# Reading a Binder Against a Receiver Domain, One Side Chain at a Time

## A greasy patch among charges

The target is a response regulator receiver domain-containing protein from Pseudomonadaceae, and the sequence shown may be one domain of it. Receiver domains act as switches in bacterial signalling. The binder is a small protein of 64 residues, built from helices.

The site poses a mixed chemical problem. Hydrophobic side chains sit close to acidic and basic ones, so a binder has to cover the greasy surface while giving the nearby charges suitable partners. A side chain that suits one part of the patch may be wrong a few residues away.

Target sequence: MNKILLIDDDEDILVELQESMMLLGFVCRCASNAKLALIELDRNPDIALIISDLRMPDQSGLRLLQILNERYTEGHRIPIIITSGHADMDDVITLFRNGAADFLPKPIHYEHLVEQLKRFFPEHQMG

Starting binder sequence: MSSFDEEYDRFFEKILDILEELEKSGKISMEVVIEIFRLIQESKEKKRSLKEVFKEIQKILKEQ

Computed backbone of the complex, before any changes:
């Protein structure tokens, strides 16, 4: 069963996202920083999508994206969606240059989340 | 890196140059830039032809 990794240092955002994912029928792992996220990835080889905040206390979502690009070959890369409450054009450009699958400005709207889930899990029945 | 992946990377950089210039001049919003980059990434995943993708990008920009 495919899992989704949610990464954000704001616990309220993690709870909200996890509840939304559960209602849509997904299993999630949560991490409050990049170090913990890498541990979750090591422990859960069935993680198939990452949704990560851009700004985290230990490492940026950009740095995490770069680390994961080095770990996984192109054919085994886990798609990474970056979220942020504040990002300028240079941030967005840099994220997409580094292979981010999408960028979602906060607050994350439910319909946009569903669209991305359908993109990566087209066989999954929502709900 | 495959020839397909290299072609997409070059396309991305060309589109990026155009979008950066348009955004700096105020002719498009960051939302439109994100929409176009999302389209490029999704199209690469689906192995769509660059001619089709470019036509869709032109349509998005024309609607601005």
């Amino acid at each position: 069963m495919n899992k989704i990794l949610l990464i954000d240092d704001d616990e309220d955002i993690l709870v909200e996202l996890q509840e939304s994912m559960m209602l849509l029928g997904f299993v999630c792992r949560c991490a409050s920083n990049a170090k913990l996220a890498l541990i979750e990835l090591d422990r859960n080889p069935d993680i198939a999508l990452i949704i990560s905040d851009l700004r985290m206390p230990d490492q940026s979502g950009l740095r995490l994206l770069q680390i994961l690009n080095e770990r996984y070959t192109e054919g085994h890369r886990i798609p990474i969606i970056i979220t942020s409450g504040h990002a300028d054009m240079d941030d967005v450009i840099t994220l997409f240059r580094n292979g981010a699958a999408d960028f979602l400005p906060k607050p994350i709207h439910y319909e946009h989340l569903v669209e991305q889930l359908k993109r990566f899990f087209p066989e999954h029945q929502m709900g | 890196m495959s020839s397909f992946d290299e072609e997409y990377d070059r396309f991305f950089e060309k589109i990026l140059d155009i979008l950066e210039e348009l955004e700096k001049s105020g002719k498009i919003s960051m939302e439109v830039v994100i929409e176009i980059f999302r389209l490029i990434q999704e199209s690469k995943e689906k192995k769509r032809s660059l001619k089709e993708v470019f036509k869709e990008i032109q349509k998005i920009l024309k609607e601005q």

On the target, the greasy part includes M89, V92, I93, F96 and F103. Around it lie acidic D90 and D102 and basic R97 and R119. Helices 1 and 2 of the binder cover this surface. Each step below makes one substitution in the incumbent, the best design so far. Both the structures and the outcomes are computed, not measured: each outcome reflects how favourably a structure prediction model rates that variant's interface.

## Binder position 38, beside D102

Relative to the incumbent, R to K at position 38 is predicted to make a much poorer binder of the target, so the starting design stays in place. R38 sits on helix 2, where it packs against the target's D102 and forms a salt bridge with it. Lysine keeps the positive charge, yet the model finds no placement of this variant that it trusts, leaving no new contacts to read. The likely inference is that positive charge alone does not replace arginine here.

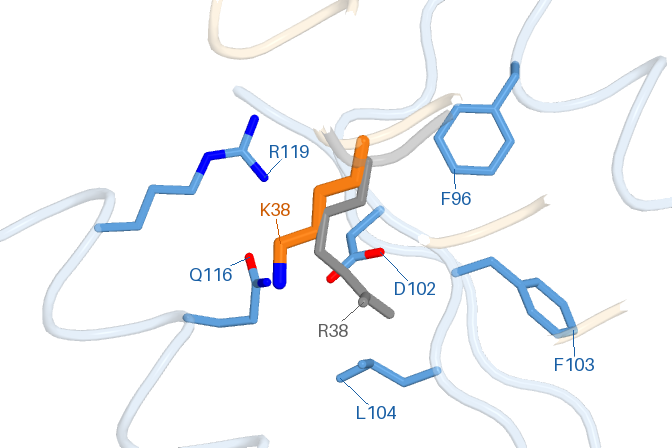
R to K at position 38, with the old side chain in gray, the new one in orange and target residues including D102, F103 and R119 in blue. Throughout, dashed lines are the polar contacts of just the one model drawn; the text counts only contacts that most of the models share.

The next step places glutamine at the same position. The R to Q variant at position 38 is predicted to engage the target far less strongly than the incumbent, which is retained. Glutamine is polar but uncharged, so it cannot restore the salt bridge that R38 makes with D102. That loss probably contributes, although once again the model offers no reliable pose in which to check it.

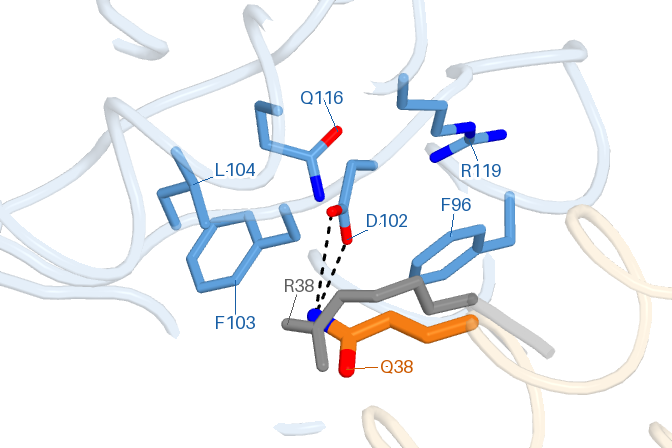
R to Q at position 38, shown with target residues including D102, F103 and Q116.

## Helix 3, then the middle of helix 2

The K to E variant at position 59 is expected to leave the binder about as able to bind the target as before, and the incumbent is unchanged. Position 59 is on helix 3, and neither lysine nor glutamate keeps a steady contact with the target there. Elsewhere, the side chain of the binder's Q41 gains a hydrogen bond to the backbone of the target's F96. Reversing a charge probably matters little here because the position lies outside the contact surface.

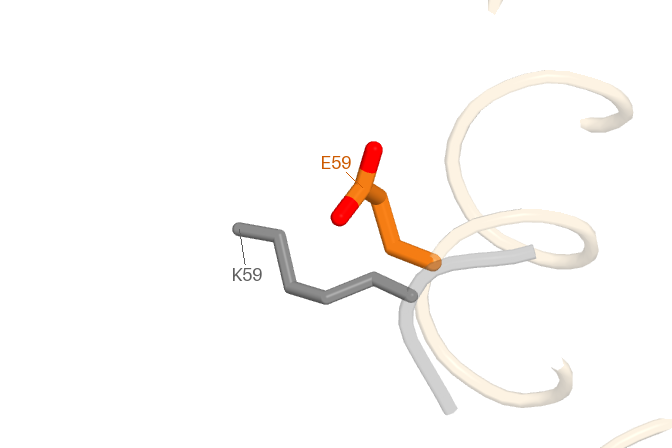
K to E at position 59, where no target residue is close enough to be drawn.

The predicted affinity of the I to K variant at position 34, set against the incumbent, comes out far behind, and the substitution is not kept. I34 is on helix 2 and packs against the target's V92 and F103. Lysine brings a positive charge to these two hydrophobic neighbours, a plausible reason for the drop. The model has no confidence in any docked arrangement of this variant, so its replacement contacts are unknown.

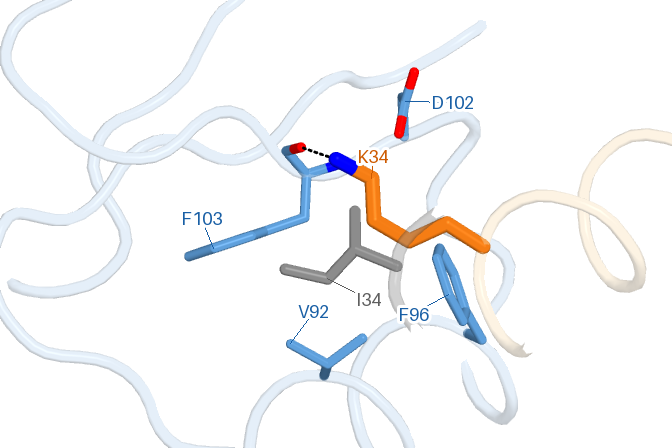
I to K at position 34, shown with target residues V92, F96, D102 and F103.

## Helix 1, facing F96 and R97

Relative to the incumbent, E to A at position 13 is predicted to make a poorer binder, and E13 remains. This helix 1 glutamate forms a salt bridge with the target's R97, whereas alanine has only a slight contact with it. The binder's D17 and E20 both pick up salt bridges to R97, so the target's charge is not left unpaired. Meanwhile F12 loses its packing on R97, L16 moves from I93 to F96, and D5 is no longer close to the like-charged E74. The loss of E13's own charge fits the result, but these wider shifts may also contribute.

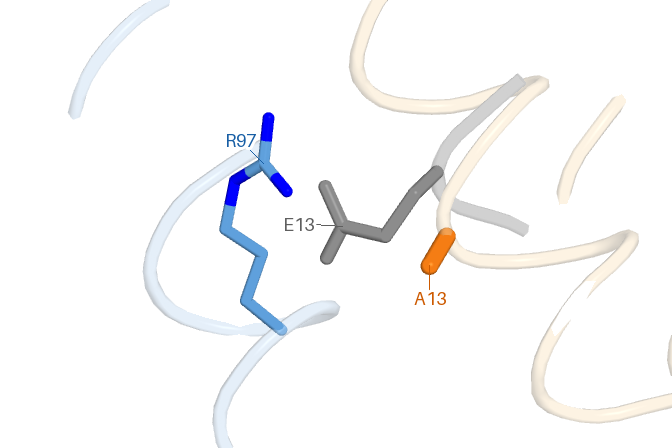
E to A at position 13, shown with the target's R97.

One residue earlier on the same helix, the F to D variant at position 12 is predicted to engage the target far less strongly than the incumbent, which still stands. F12 packs on the target's F96 and R97, and aspartate holds no steady contact with either. Its charge is a poor match for F96, which likely outweighs any possible attraction to R97. D17 and E20 again gain salt bridges with R97, and L16 gains packing on F96. Against that, L16 and F37 lose their packing on I93, and I34 loses V92.

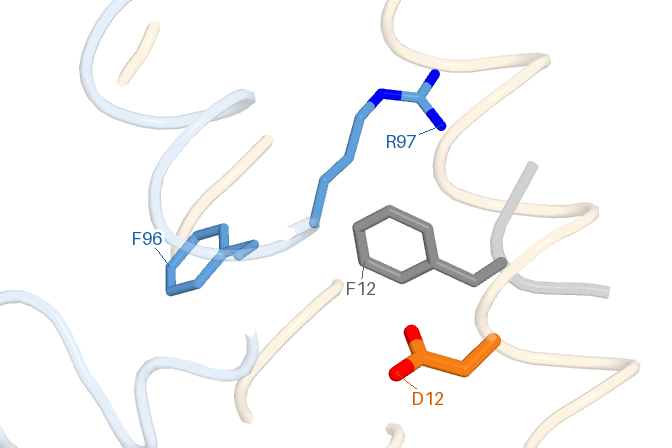
F to D at position 12, shown with the target's F96 and R97.

## Helix 2, from R119 to D102

The E to I variant at position 45 is predicted to leave the binder less able to bind the target, so the glutamate is retained. E45 is on helix 2 and makes a salt bridge with the target's R119. Isoleucine has no charge to offer and settles into no steady contact. The binder's R38 now packs on R119, bringing two positive charges close together. Losing the acidic partner for R119 is a reasonable explanation.

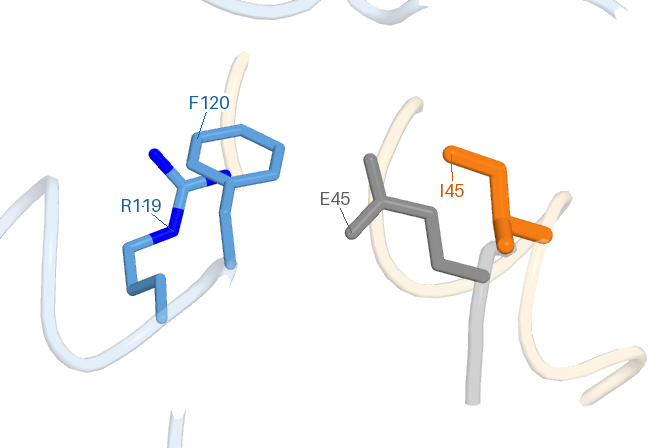
E to I at position 45, shown with the target's R119 and F120.

Back at position 38, R to Y comes out far behind the incumbent in predicted affinity, and R38 stays. Tyrosine exchanges a charged side chain for an aromatic one, giving up the salt bridge with the target's D102. It cannot supply the missing positive charge, which probably counts against it. No dependable pose emerges to show where the ring would go.

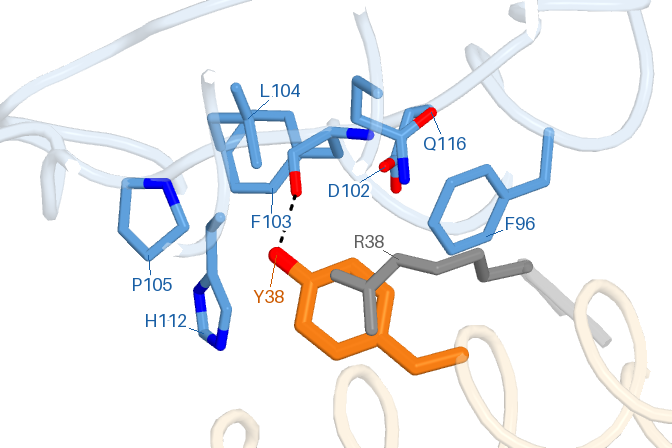
R to Y at position 38, shown with target residues including D102, F103, P105 and H112.

The following step tests the opposite charge. Relative to the incumbent, R to D at position 38 is predicted to make a much poorer binder, and the substitution is dropped. Aspartate would replace D102's positive partner with another negative group, so repulsion is a likely contributor. The variant's placement on the target is too uncertain to yield contacts.

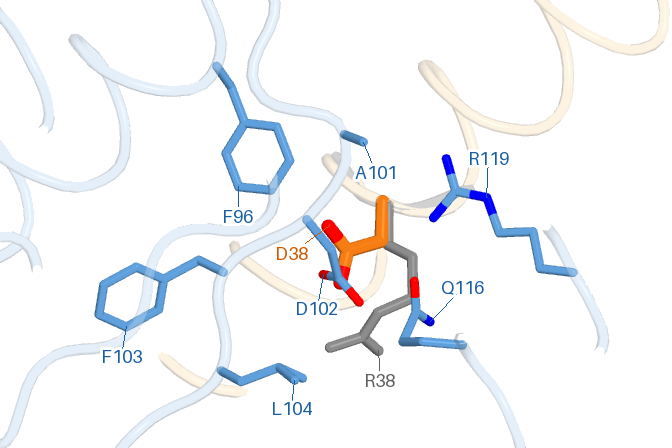
R to D at position 38, with the variant laid onto the earlier design's pose beside target residues including A101, D102 and F103.

## Helix 1, between F96 and M89

The F to Y variant at position 12 is predicted to engage the target less strongly than the incumbent, and F12 stays. The original phenylalanine packs on the target's F96 and R97. Tyrosine keeps the packing on F96 and its side chain adds a hydrogen bond to the F96 backbone, but it gives up R97. D17 and E20 gain salt bridges with R97, while L16 loses I93 and I34 loses V92. E23 also comes close to the like-charged D90, and D5 moves away from E74. The lost hydrophobic packing may outweigh the added polar contacts, though the balance is not certain.

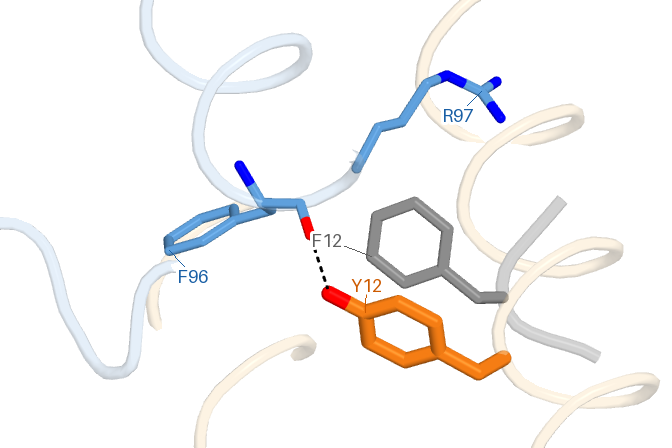
F to Y at position 12, shown with the target's F96 and R97.

The E to M variant at position 20 is predicted to leave the binder far less able to bind the target, so E20 is kept. This helix 1 glutamate packs on the target's I93 but also lies near the like-charged D90. Methionine would remove that repulsion and offer a greasy side chain to I93. The known contacts therefore do not explain the large drop, and the variant has no trustworthy pose to help.

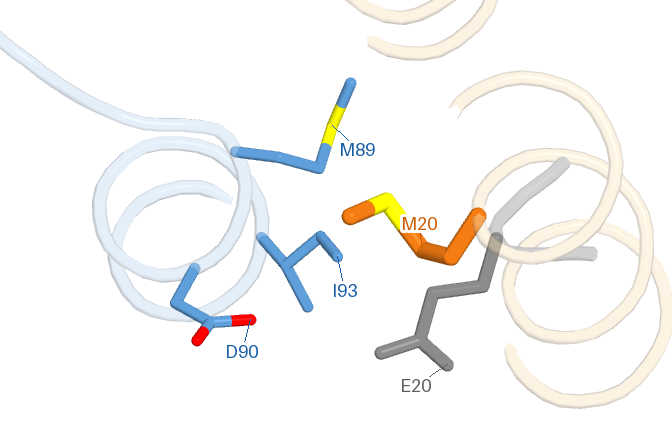
E to M at position 20, with the variant laid onto the earlier design's pose beside the target's M89, D90 and I93.

Further along helix 1, the predicted affinity of the E to K variant at position 23 comes out ahead of the incumbent. K23 is carried forward in the new incumbent. E23 packs on the target's M89; K23 keeps that contact, packs on D90 and forms a salt bridge with it. Opposite charges offer a simple reason for the gain. E20 loses its packing on I93, and D5 is no longer near E74.

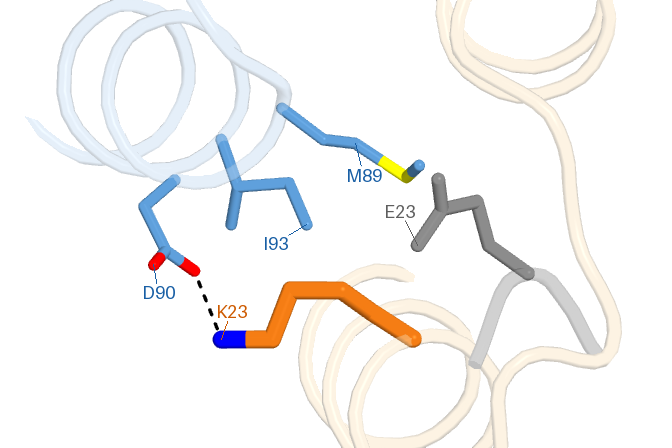
E to K at position 23, shown with the target's M89, D90 and I93.

## Helix 2, over F96 and A101

Relative to this new incumbent, Q to L at position 41 is predicted to make a better binder of the target, so L41 joins K23 in the design. Q41 sits on helix 2, where it has only a marginal contact with the target's R119. Leucine packs on F96 and A101 instead. A nonpolar side chain suits these two neighbours, which likely accounts for the improvement.

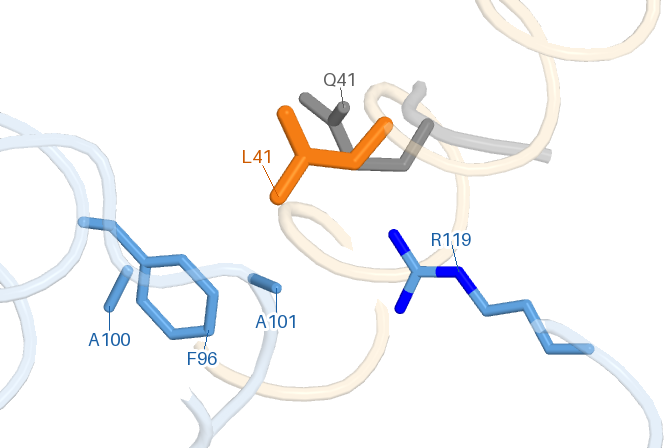
Q to L at position 41, shown with the target's F96, A100, A101 and R119.

The next substitution enlarges that greasy side chain. The L to F variant at position 41 is predicted to engage the target far less strongly than the incumbent, and L41 stays. Phenylalanine still packs on A101 but exchanges F96 for F120. The binder's F12 gains packing on R97, and I34 gains V92 and F96, while F37 loses I93 and K23 loses its packing on D90. E20 also moves away from D90. The larger ring may fit this spot less well, but the mixed contact changes do not fully explain so large a drop.

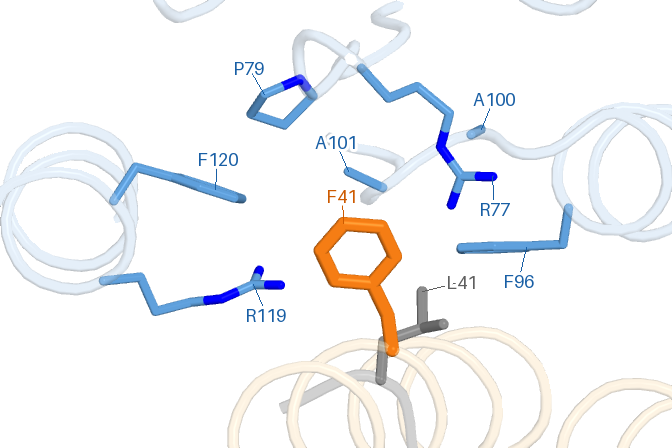
L to F at position 41, shown with target residues including F96, A101, R119 and F120.

## Helix 2, beside D102 and F96

The R to M variant at position 38 is predicted to leave the binder far less able to bind the target, so the arginine remains. In the current incumbent, R38 packs on D102, forms a salt bridge with it, and uses its side chain for a hydrogen bond to the backbone of F103. Methionine lacks the charge needed for that salt bridge, a likely part of the loss. The model cannot place the variant with confidence.

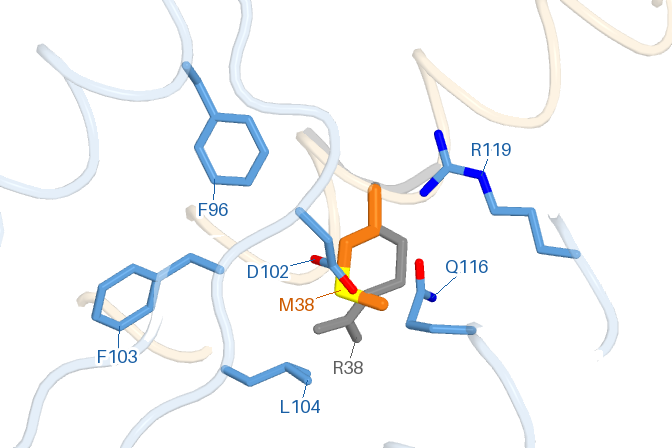
R to M at position 38, with the variant laid onto the earlier design's pose beside target residues including D102, F103 and R119.

One position earlier, the F to M variant at position 37 comes out ahead of the incumbent in predicted affinity, and M37 is carried forward with K23 and L41. F37 packs on the target's I93 and F96, while M37 keeps only F96. On helix 1, however, L16 gains packing on F96 and D17 gains a salt bridge with R97. These indirect gains may explain the improvement, since methionine's own contacts do not.

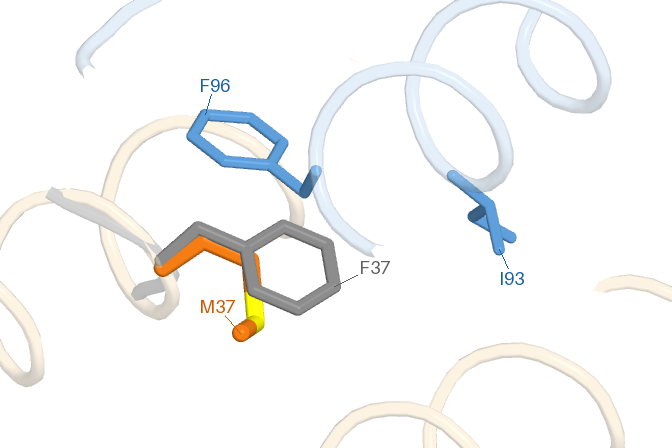
F to M at position 37, shown with the target's I93 and F96.

Lysine now returns to position 38 in the improved background. Relative to the incumbent, R to K is again predicted to make a much poorer binder, and R38 is retained. This time the contacts can be read: K38 still packs on D102, but its salt bridge is with the target's E115 instead. The binder's E42 also comes close to the like-charged E115. Lysine's positive charge is still present but no longer paired with D102, which probably matters.

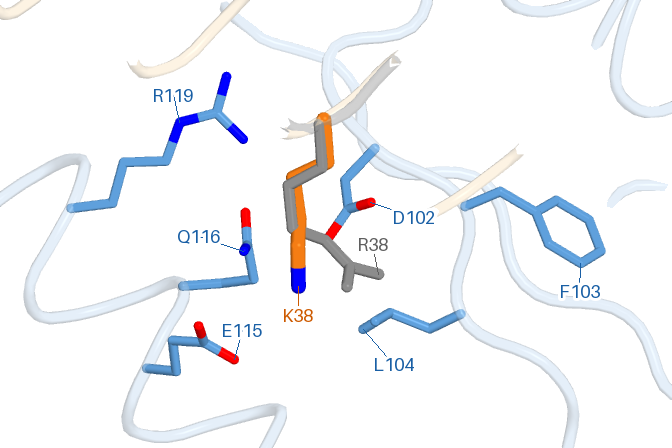
R to K at position 38 in the later design, shown with target residues including D102, F103 and E115.

## The finished interface

The best design combines K23, L41 and M37, and is predicted to bind far better than the starting one. The model is confident in its interface, though whether it binds in reality is unknown.

Final binder sequence: MSSFDEEYDRFFEKILDILEELKKSGKISMEVVIEIMRLILESKEKKRSLKEVFKEIQKILKEQ

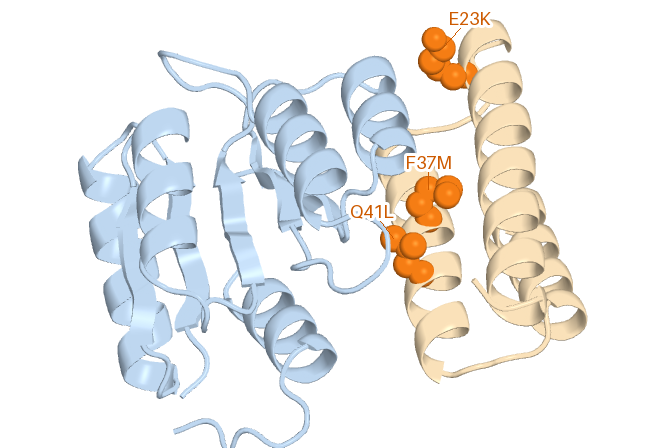
The whole final complex, with the target in pale blue, the binder in pale orange and the side chains that differ from the start as orange spheres.

## What this target wants from a binder

The predictions favor a binder that covers the greasy patch and matches the charges around it. The clearest demand is arginine at position 38, beside D102 and F103. Lysine, glutamine, tyrosine, aspartate and methionine all fall far behind there, so neither positive charge, polarity nor bulk alone appears sufficient.

Near F96, the predictions favor phenylalanine at position 12 over tyrosine or aspartate, and leucine at position 41 over glutamine or phenylalanine. Position 37 favors methionine over phenylalanine, although its benefit seems to come through neighbouring contacts. At position 34, by V92 and F103, isoleucine is preferred to lysine. Greasy side chains suit this region, but their size and shape seem to matter, and more aromatic surface is not automatically better.

Around the patch, lysine at position 23 suits acidic D90, while glutamates at positions 13 and 45 suit basic R97 and R119. Glutamate at position 20 is also favored over methionine, for reasons the contacts leave open. Position 59, away from the surface, tolerates a reversed charge.

What to avoid, then, is a charge set against the hydrophobic patch, or the loss of a charged partner at its rim. These preferences rest on few alternatives at most positions, and several were tested only before the later substitutions were in place, so they are best treated as predictions to test.